The target is a subunit of the mitochondrial inner membrane import translocase, from Neoheterodontei. The binder is a nanobody of 124 residues.

Target sequence: MDFSSGSSGGFKNKDVESQLRAVQNEINMKLAMEKLQLATDKCFRKCVNKPGSSLDSYQQKCLANCTDRYFDAEELVSRSLLTRMQSEAGV

Starting nanobody: QVQLQESGGGLVQAGGSLKLSCTASGLTSSLQLMGWFRQIARKKREFVASIRTAIGMINYLDSVKGRFIISRDDAKNTLYLQMNSLKPEDTAVYYCAAVNRLAGATKPELYDYWGQGTQVTVSS

This is the structural model for those sequences.
């Protein structure tokens, strides 16, 4: 990676900002993938009792609903924590 | 920072088919959940289908499962809803929705980006 040490700072600054946004997006997507994998692992244990068989439509629906409930709960907790933090900061 | 535009609605006879499209523009690479909702006059928006973009996990409203198929074309930033075996009770304004965080898929209040809607009318 060569940030041309040269003359045109404006072009380099815009390119650097674009690269930083791309890196941030990639990190956010990797974190989301990890959260999804954790949620689906927990939901798989709840919805699938017999390993090795293919998933039927009932099990697929169970997994989707369980994943939805997992993120509903995470959203509720996050909102509660944010509200408490803002209250304690005097906002 | 994300704009959604639906198309493909119209009038169709019961038993017929329509394919809705939703083109996304703006910062679309950050979207993690996309879905379709529908609204009959004076009622709240009802969940129809969703897809979690990272892993392709799909959910459907029970009454449309087997008749509707949600899909995505990443290259075109377009979400689709293929609606088959349409019934008069499917008549509604259909909305495309999206959000750039992990959220539960079925609650409309958790989606931040919405299209303007496209009317689907199914005649008996």
């Amino acid at each position: 990676m060569d940030f041309s040490s040269g003359s045109s700072g404006g072009f380099k600054n815009k390119d650097v900002e674009s690269q930083l946004r791309a890196v941030q997006n990639e990190i956010n997507m990797k974190l989301a993938m990890e959260k999804l994998q954790l949620a689906t692992d927990k939901c798989f244990r709840k919805c699938v009792n017999k390993p090795g068989s293919s998933l039927d439509s009932y099990q697929q629906k169970c997994l989707a609903n369980c994943t939805d409930r997992y993120f509903d709960a995470e959203e509720l907790v996050s909102r509660s924590l944010l509200t408490r933090m803002q209250s304690e900061a005097g906002v | 920072q994300v704009q959604l535009q639906e198309s493909g609605g119209g009038l169709v006879q019961a038993g017929g088919s329509l394919k809705l499209s939703c083109t996304a523009s703006g910062l679309t690479s950050s979207l993690q959940l996309m879905g379709w909702f529908r609204q009959i006059a004076r009622k709240k928006r009802e969940f129809v289908a969703s897809i979690r973009t990272a892993i392709g996990m799909i959910n459907y409203l029970d009454s449309v499962k087997g008749r509707f198929i949600i899909s995505r074309d990443d290259a075109k930033n377009t979400l689709y809803l293929q609606m088959n075996s349409l019934k008069p009770e499917d008549t509604a304004v259909y909305y495309c929705a999206a959000v750039n965080r992990l959220a539960g898929a079925t609650k409309p209040e958790l989606y931040d980006y919405w299209g303007q809607g496209t009317q689907v009318t199914v005649s008996s």

Numbering runs sequentially along each chain and follows no antibody convention. The site on the target is helical, with nonpolar side chains such as M29, A32, M33, L36 and F71, polar ones such as K61, N65 and T67, and the acids D68, D72 and E75.

All structures and binding effects here are computed, not measured, and may be mistaken. Each trial alters the best nanobody so far, called the template, and is judged against it.

The first trial makes A105S in CDR3, where the alanine's backbone hydrogen-bonds to target D68. Placed in the template, A105S shifts predicted binding very unfavorably. The variant has no reliable placement on the target. Serine has the same backbone as alanine, so the original contact does not explain the loss.

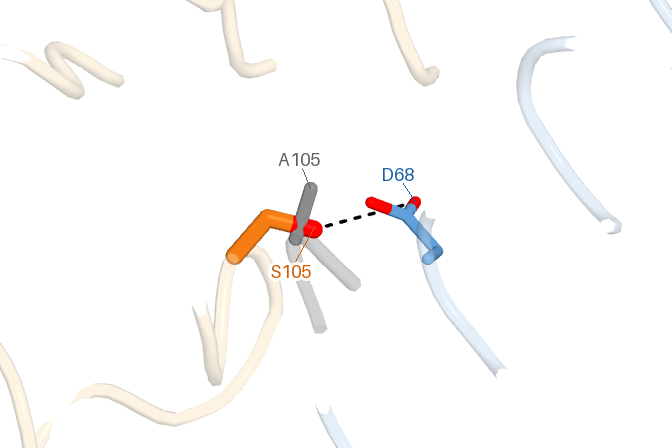
A105S beside target D68, with the old side chain in gray, the new one in orange and the target in blue. These views use one predicted model apiece and draw its polar contacts as dashes; a bond that most other predictions lack is treated as absent in the text.

The second trial pairs I58T in CDR2 with L110R in CDR3. I58 grazes target A64, and L110 lies against target E75. The pair seems to enhance predicted affinity, and both changes enter the template. T58 remains peripheral, while R110 keeps the E75 contact and forms a salt bridge to target D72, despite the like charge of target R79 nearby. A cation probably suits these acids better than leucine does, although neither change is tested alone.

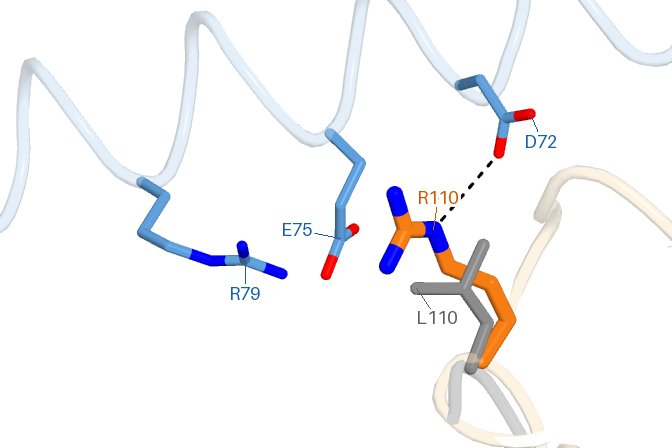
L110R with target D72, E75 and R79.

The third trial makes N59Q in CDR2. The asparagine hydrogen-bonds to target K61, N65 and D68 and rests on A64. The substitution sharply reduces computed affinity, and no dependable complex emerges. Glutamine carries the same amide one methylene farther out, which may put it out of register with those partners.

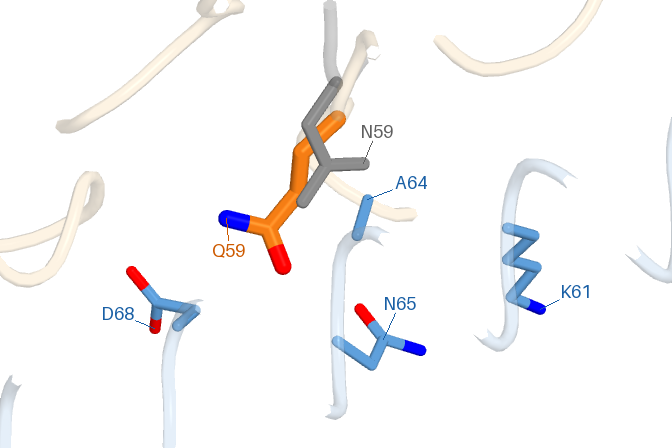
N59Q with target K61, A64, N65 and D68.

The fourth trial combines R52V and R110N. R52, in CDR2, lies against target T67 and F71 and forms a salt bridge with D68; R110 pairs with target D72 and touches E75. The predicted call is far worse, with the binding geometry unresolved. Removing cations from an acidic site is a plausible cause, but the share of each change is unknown.

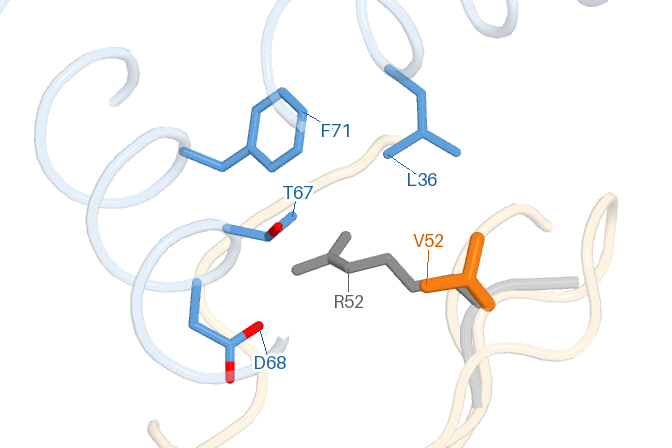
R52V, laid onto the template's pose, with target L36, T67, D68 and F71.

The fifth trial joins R52Q, at the arginine paired with target D68, to L102I in CDR3. L102 nestles among target A32, K35, L36 and F71. Swap these in and the nanobody is expected to end up a much weaker binder. Its position on the target becomes uncertain. Glutamine lacks arginine's charge and isoleucine branches closer to the backbone than leucine, and either difference could matter.

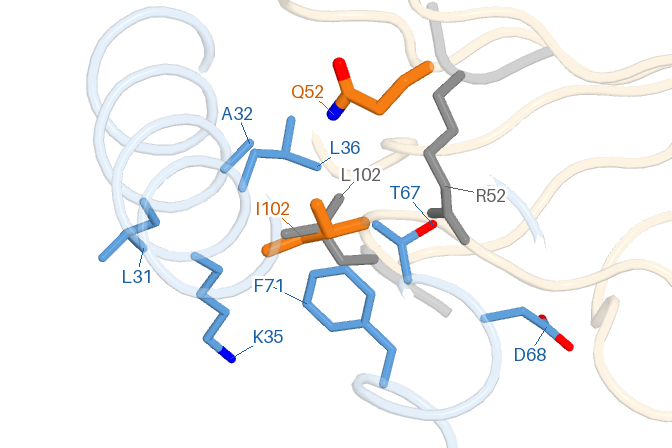
L102I and R52Q with target A32, K35, L36, T67, D68 and F71.

The sixth trial makes Q32V and R52W. Q32, in CDR1, touches target M29, while R52 spans target T67, D68 and F71. In the template, these changes shift modelled binding very unfavorably, leaving no trustworthy contacts to inspect. Tryptophan cannot replace the salt bridge, which may account for some of the loss; the valine's effect cannot be separated.

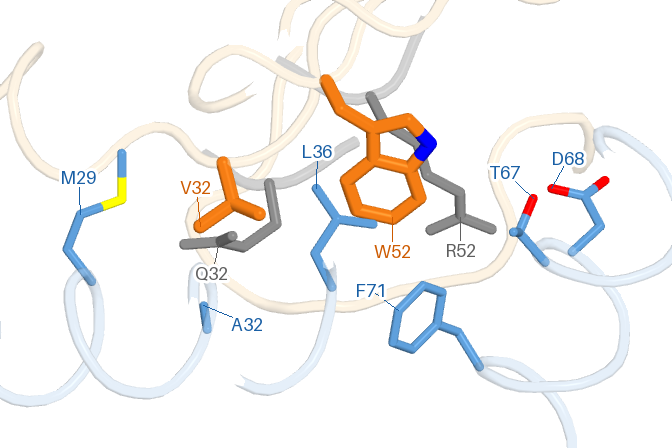
R52W and Q32V with target M29, A32, L36, T67, D68 and F71.

The seventh trial makes L102F alone, at the leucine seated against target A32, K35, L36 and F71. L102F seems to diminish predicted affinity greatly, and the variant finds no convincing fit. Both side chains are hydrophobic, so the likely difficulty is the size and flatness of the ring.

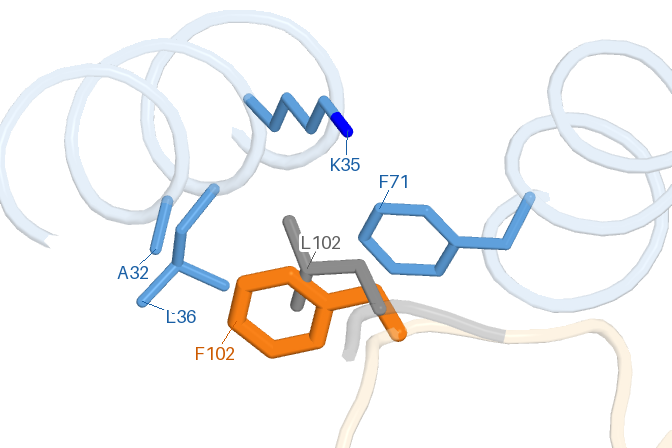
L102F with target A32, K35, L36 and F71.

The eighth trial brings together R52I, L102V and G104N. R52 and L102 both lean on target F71, and G104, in CDR3, only brushes target D68, F71 and D72. The substitutions reduce computed affinity, and the bound arrangement is uncertain. The missing charge at 52 or the shorter reach at 102 could be responsible, and the asparagine's part is unknown.

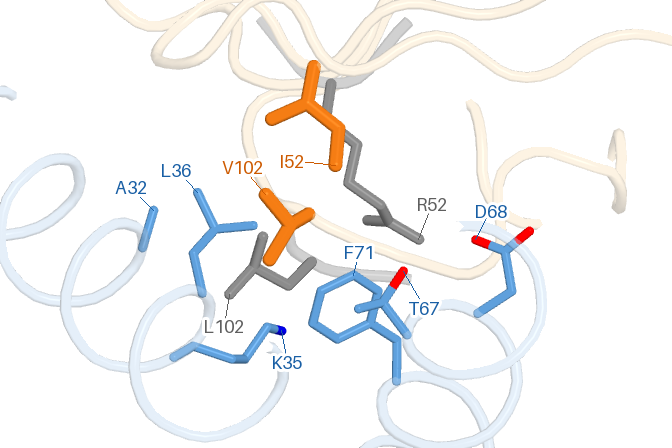
L102V and R52I with target A32, K35, L36, T67, D68 and F71.

The ninth trial makes G104S and K107R in CDR3. The glycine skims target D68, F71 and D72, and the lysine just reaches D72. The predicted call is no appreciable difference, so the template stays. S104 hydrogen-bonds to D68 and touches D72, and R107 forms a salt bridge with D72. The backbone of binder T106 also gains a hydrogen bond to D68, while binder N59 loses its own. The gains may be offset by that loss and by the cost of stripping water from polar groups.

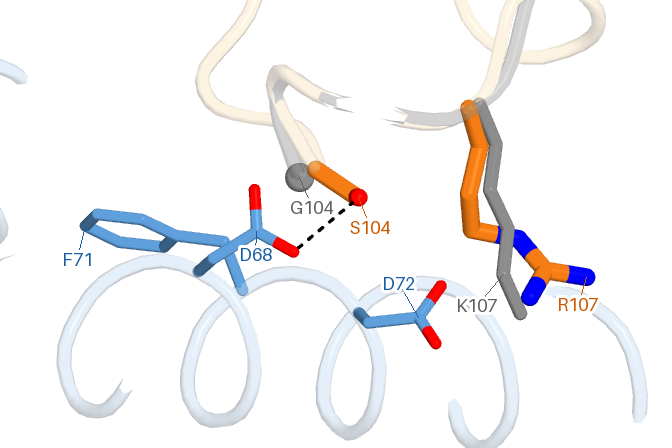
G104S and K107R with target D68, F71 and D72.

The tenth trial combines N59E, T106L and K107H. N59 bonds to target K61, N65 and D68, whereas T106 and K107 make only glancing contact with target D68 and D72, respectively. With these swapped in, the nanobody ends up a weaker binder in prediction, without a well-defined placement. A carboxylate at 59 could repel D68 and cannot donate hydrogen bonds as the amide does, though the other changes may contribute.

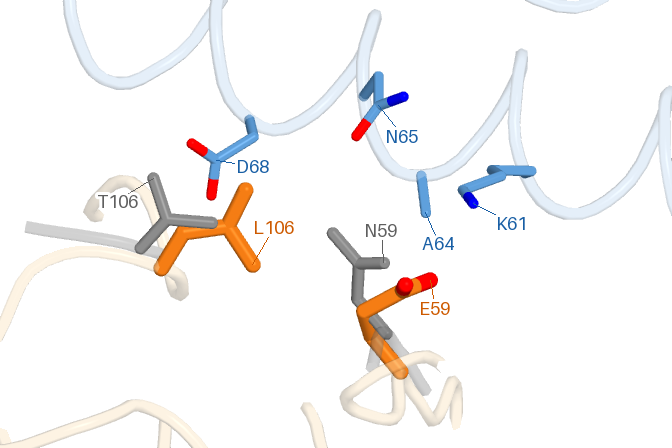
N59E and T106L with target K61, A64, N65 and D68.

The eleventh trial makes R52Y alone, replacing the arginine that covers target T67 and F71 and pairs with D68. Placed in the template, R52Y shifts predicted binding unfavorably. The tyrosine lies against target L36 and F71, but the salt bridge is gone. Binder N59 loses its contacts with target K61 and A64, and binder S29 its hydrogen bond to target N25. New contacts from binder A54 to target M33 and binder K65 to target Q60 apparently do not compensate. This suggests that position 52 needs charge as well as packing.

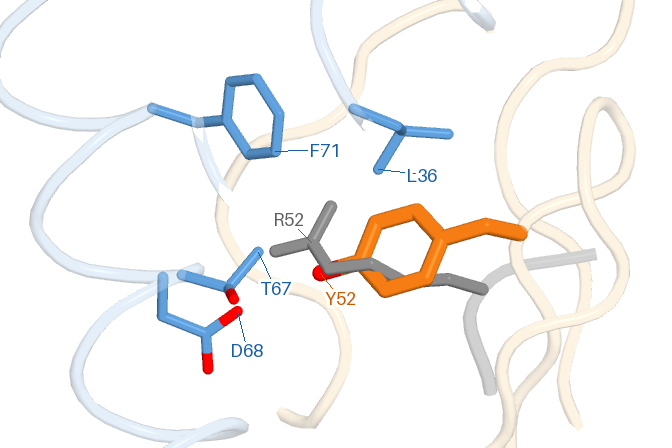
R52Y with target L36, T67, D68 and F71.

The twelfth trial pairs A54R with G104D. A54, in CDR2, lightly touches target M33 and L36, and G104 sits at the edge of target D68, F71 and D72. The pair seems to diminish modelled affinity severely, and no credible complex results. Arginine would bring charge to a nonpolar patch, and aspartate would hold an acid near other acids, but neither is isolated as the cause.

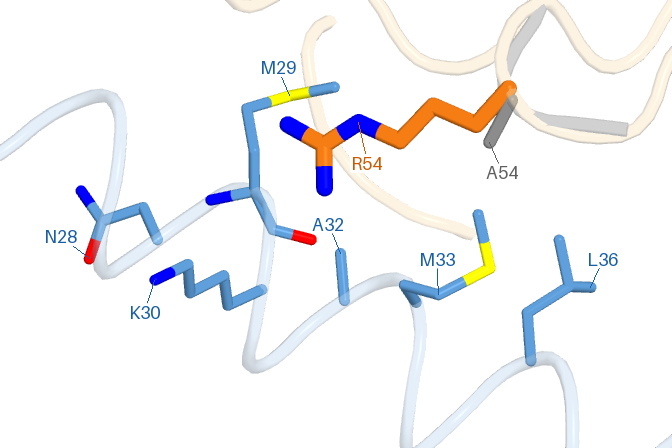
A54R, laid onto the template's pose, with target M29, A32, M33 and L36.

The thirteenth trial makes R110E. The arginine forms a salt bridge with target D72, touches E75 and lies near R79. The substitution greatly reduces predicted affinity, and the nanobody's orientation is left in doubt. Repulsion from D72 and E75 probably outweighs any attraction to R79.

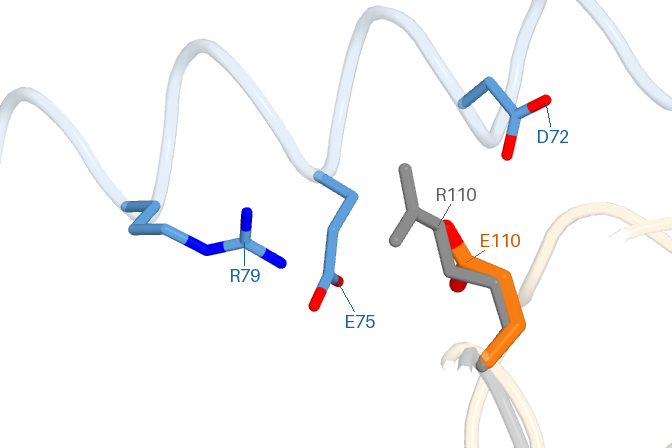
R110E, laid onto the template's pose, with target D72, E75 and R79.

The fourteenth trial makes G104E, A105S and R110K. G104 grazes target D68, F71 and D72, the A105 backbone bonds to D68, and R110 pairs with D72. The predicted call is better, and all three changes pass into the template. K110 forms salt bridges with target D72 and E75, still near R79. S105 keeps the backbone bond to D68 and adds another through its hydroxyl. E104 lies against D68 and D72, despite sharing their charge. The added polar bonds may outweigh that repulsion, but no single change can take the credit. A105S alone fares far worse in the starting design, so its effect appears to depend on the surrounding sequence.

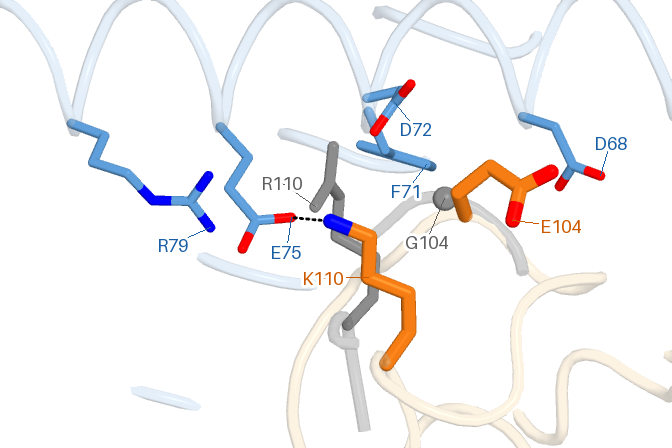
R110K and G104E with target D68, F71, D72, E75 and R79.

The fifteenth trial makes S105R, at the serine that holds target D68 through both backbone and side chain. Swap in arginine and the nanobody is expected to bind far more weakly. The variant cannot be placed with confidence. Although its charge complements D68, arginine is probably too large for a position whose backbone lies so close to the target.

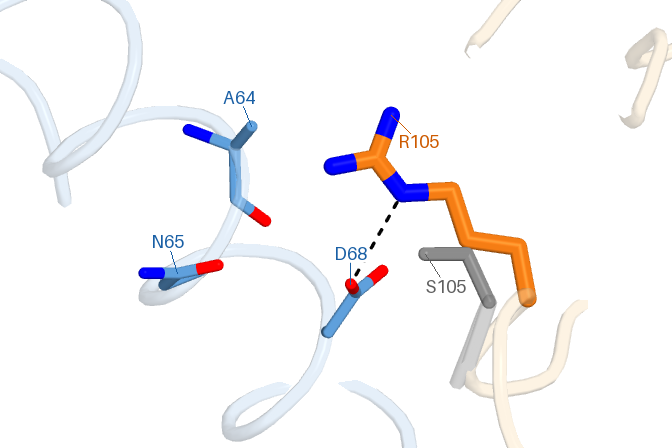
S105R with target A64, N65 and D68.

The sixteenth trial makes A54I, where the alanine now rests on target M33. Placed in the template, A54I shifts computed binding favorably, and it is carried forward. The isoleucine keeps M33 and also reaches target M29, A32 and L36. A larger aliphatic side chain likely buries nonpolar surface that a methyl group leaves uncovered.

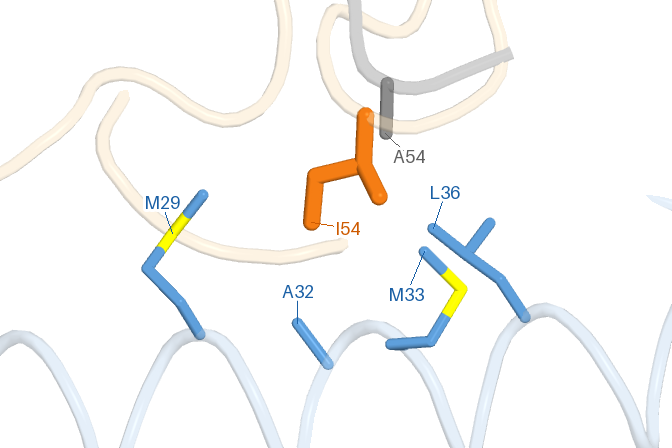
A54I with target M29, A32, M33 and L36.

The seventeenth trial combines R52T, N59M and T106R. All three original residues meet target D68: R52 by a salt bridge, N59 by a hydrogen bond and T106 only marginally. N59 also bonds to target K61. The combination seems to diminish predicted affinity greatly and yields no reliable structure. Loss of the polar contacts at 52 and 59 is a reasonable explanation, and a new arginine at 106 does not appear to make up for it.

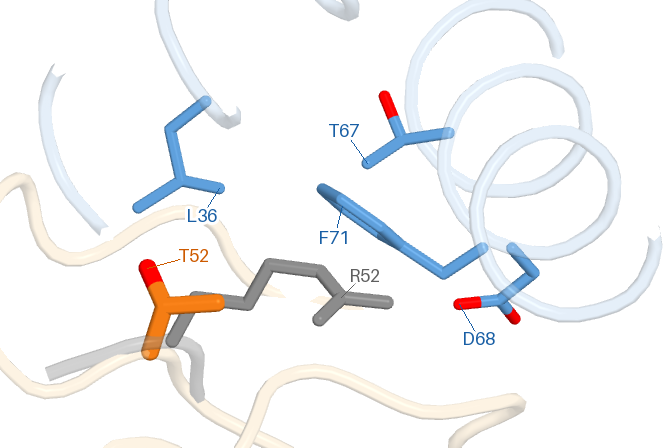
R52T, laid onto the template's pose, with target L36, T67, D68 and F71.

The eighteenth trial makes L102F in the present template, where the leucine still contacts target A32, K35, L36 and F71. The substitution sharply reduces modelled affinity, again with no settled geometry. The same result in two backgrounds supports the inference that this spot selects for shape.

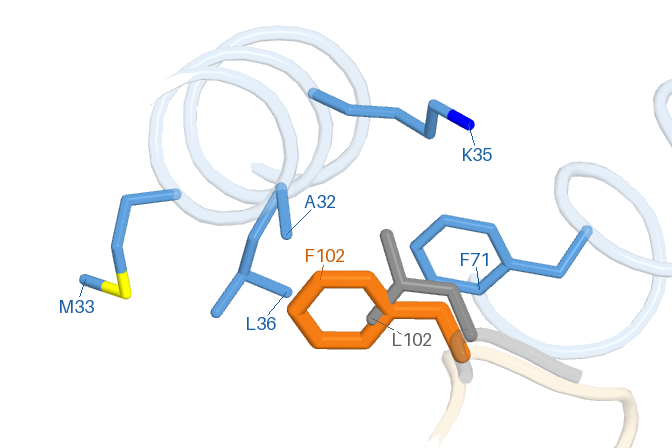
L102F with target A32, M33, K35, L36 and F71.

The best design overall is the template from the sixteenth trial, which differs from the start by A54I, I58T, G104E, A105S and L110K. It ranks far above the start in predicted binding, and its modelled interface is moderately confident.

Final nanobody: QVQLQESGGGLVQAGGSLKLSCTASGLTSSLQLMGWFRQIARKKREFVASIRTIIGMTNYLDSVKGRFIISRDDAKNTLYLQMNSLKPEDTAVYYCAAVNRLAESTKPEKYDYWGQGTQVTVSS

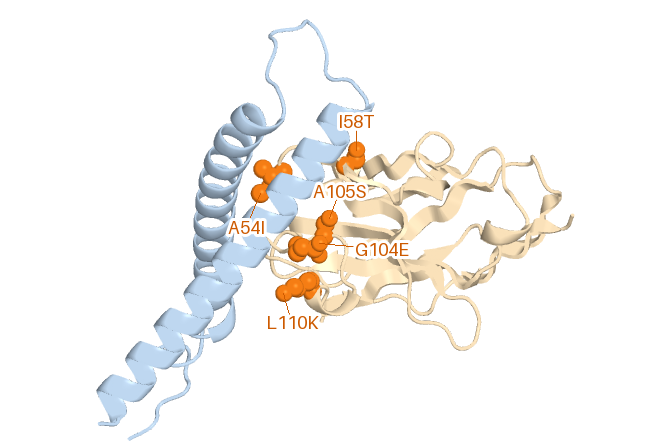
The final complex, with the target in pale blue, the binder in pale orange and the side chains that differ from the start as orange spheres.

The predictions favor a binder that covers this target's nonpolar patch with aliphatic side chains. Isoleucine at 54 spans target M29, A32, M33 and L36, and leucine at 102 fits among target A32, K35, L36 and F71. Around target D68, they favor arginine at 52 for charge and packing, asparagine at 59 for short-reach hydrogen bonding, and a small residue at 105, with serine favored only in the company of E104 and K110. At 110 they favor lysine or arginine, facing target D72 and E75. Binder I55, M57, Y60 and D62 also make contact but are never varied.

The changes to avoid, by the same predictions, are phenylalanine at 102, a longer amide at 59, a bulky arginine at 105 and an acid at 110. Every variant that gives up R52, N59 or L102 ranks below its template, so those three side chains are the ones to keep.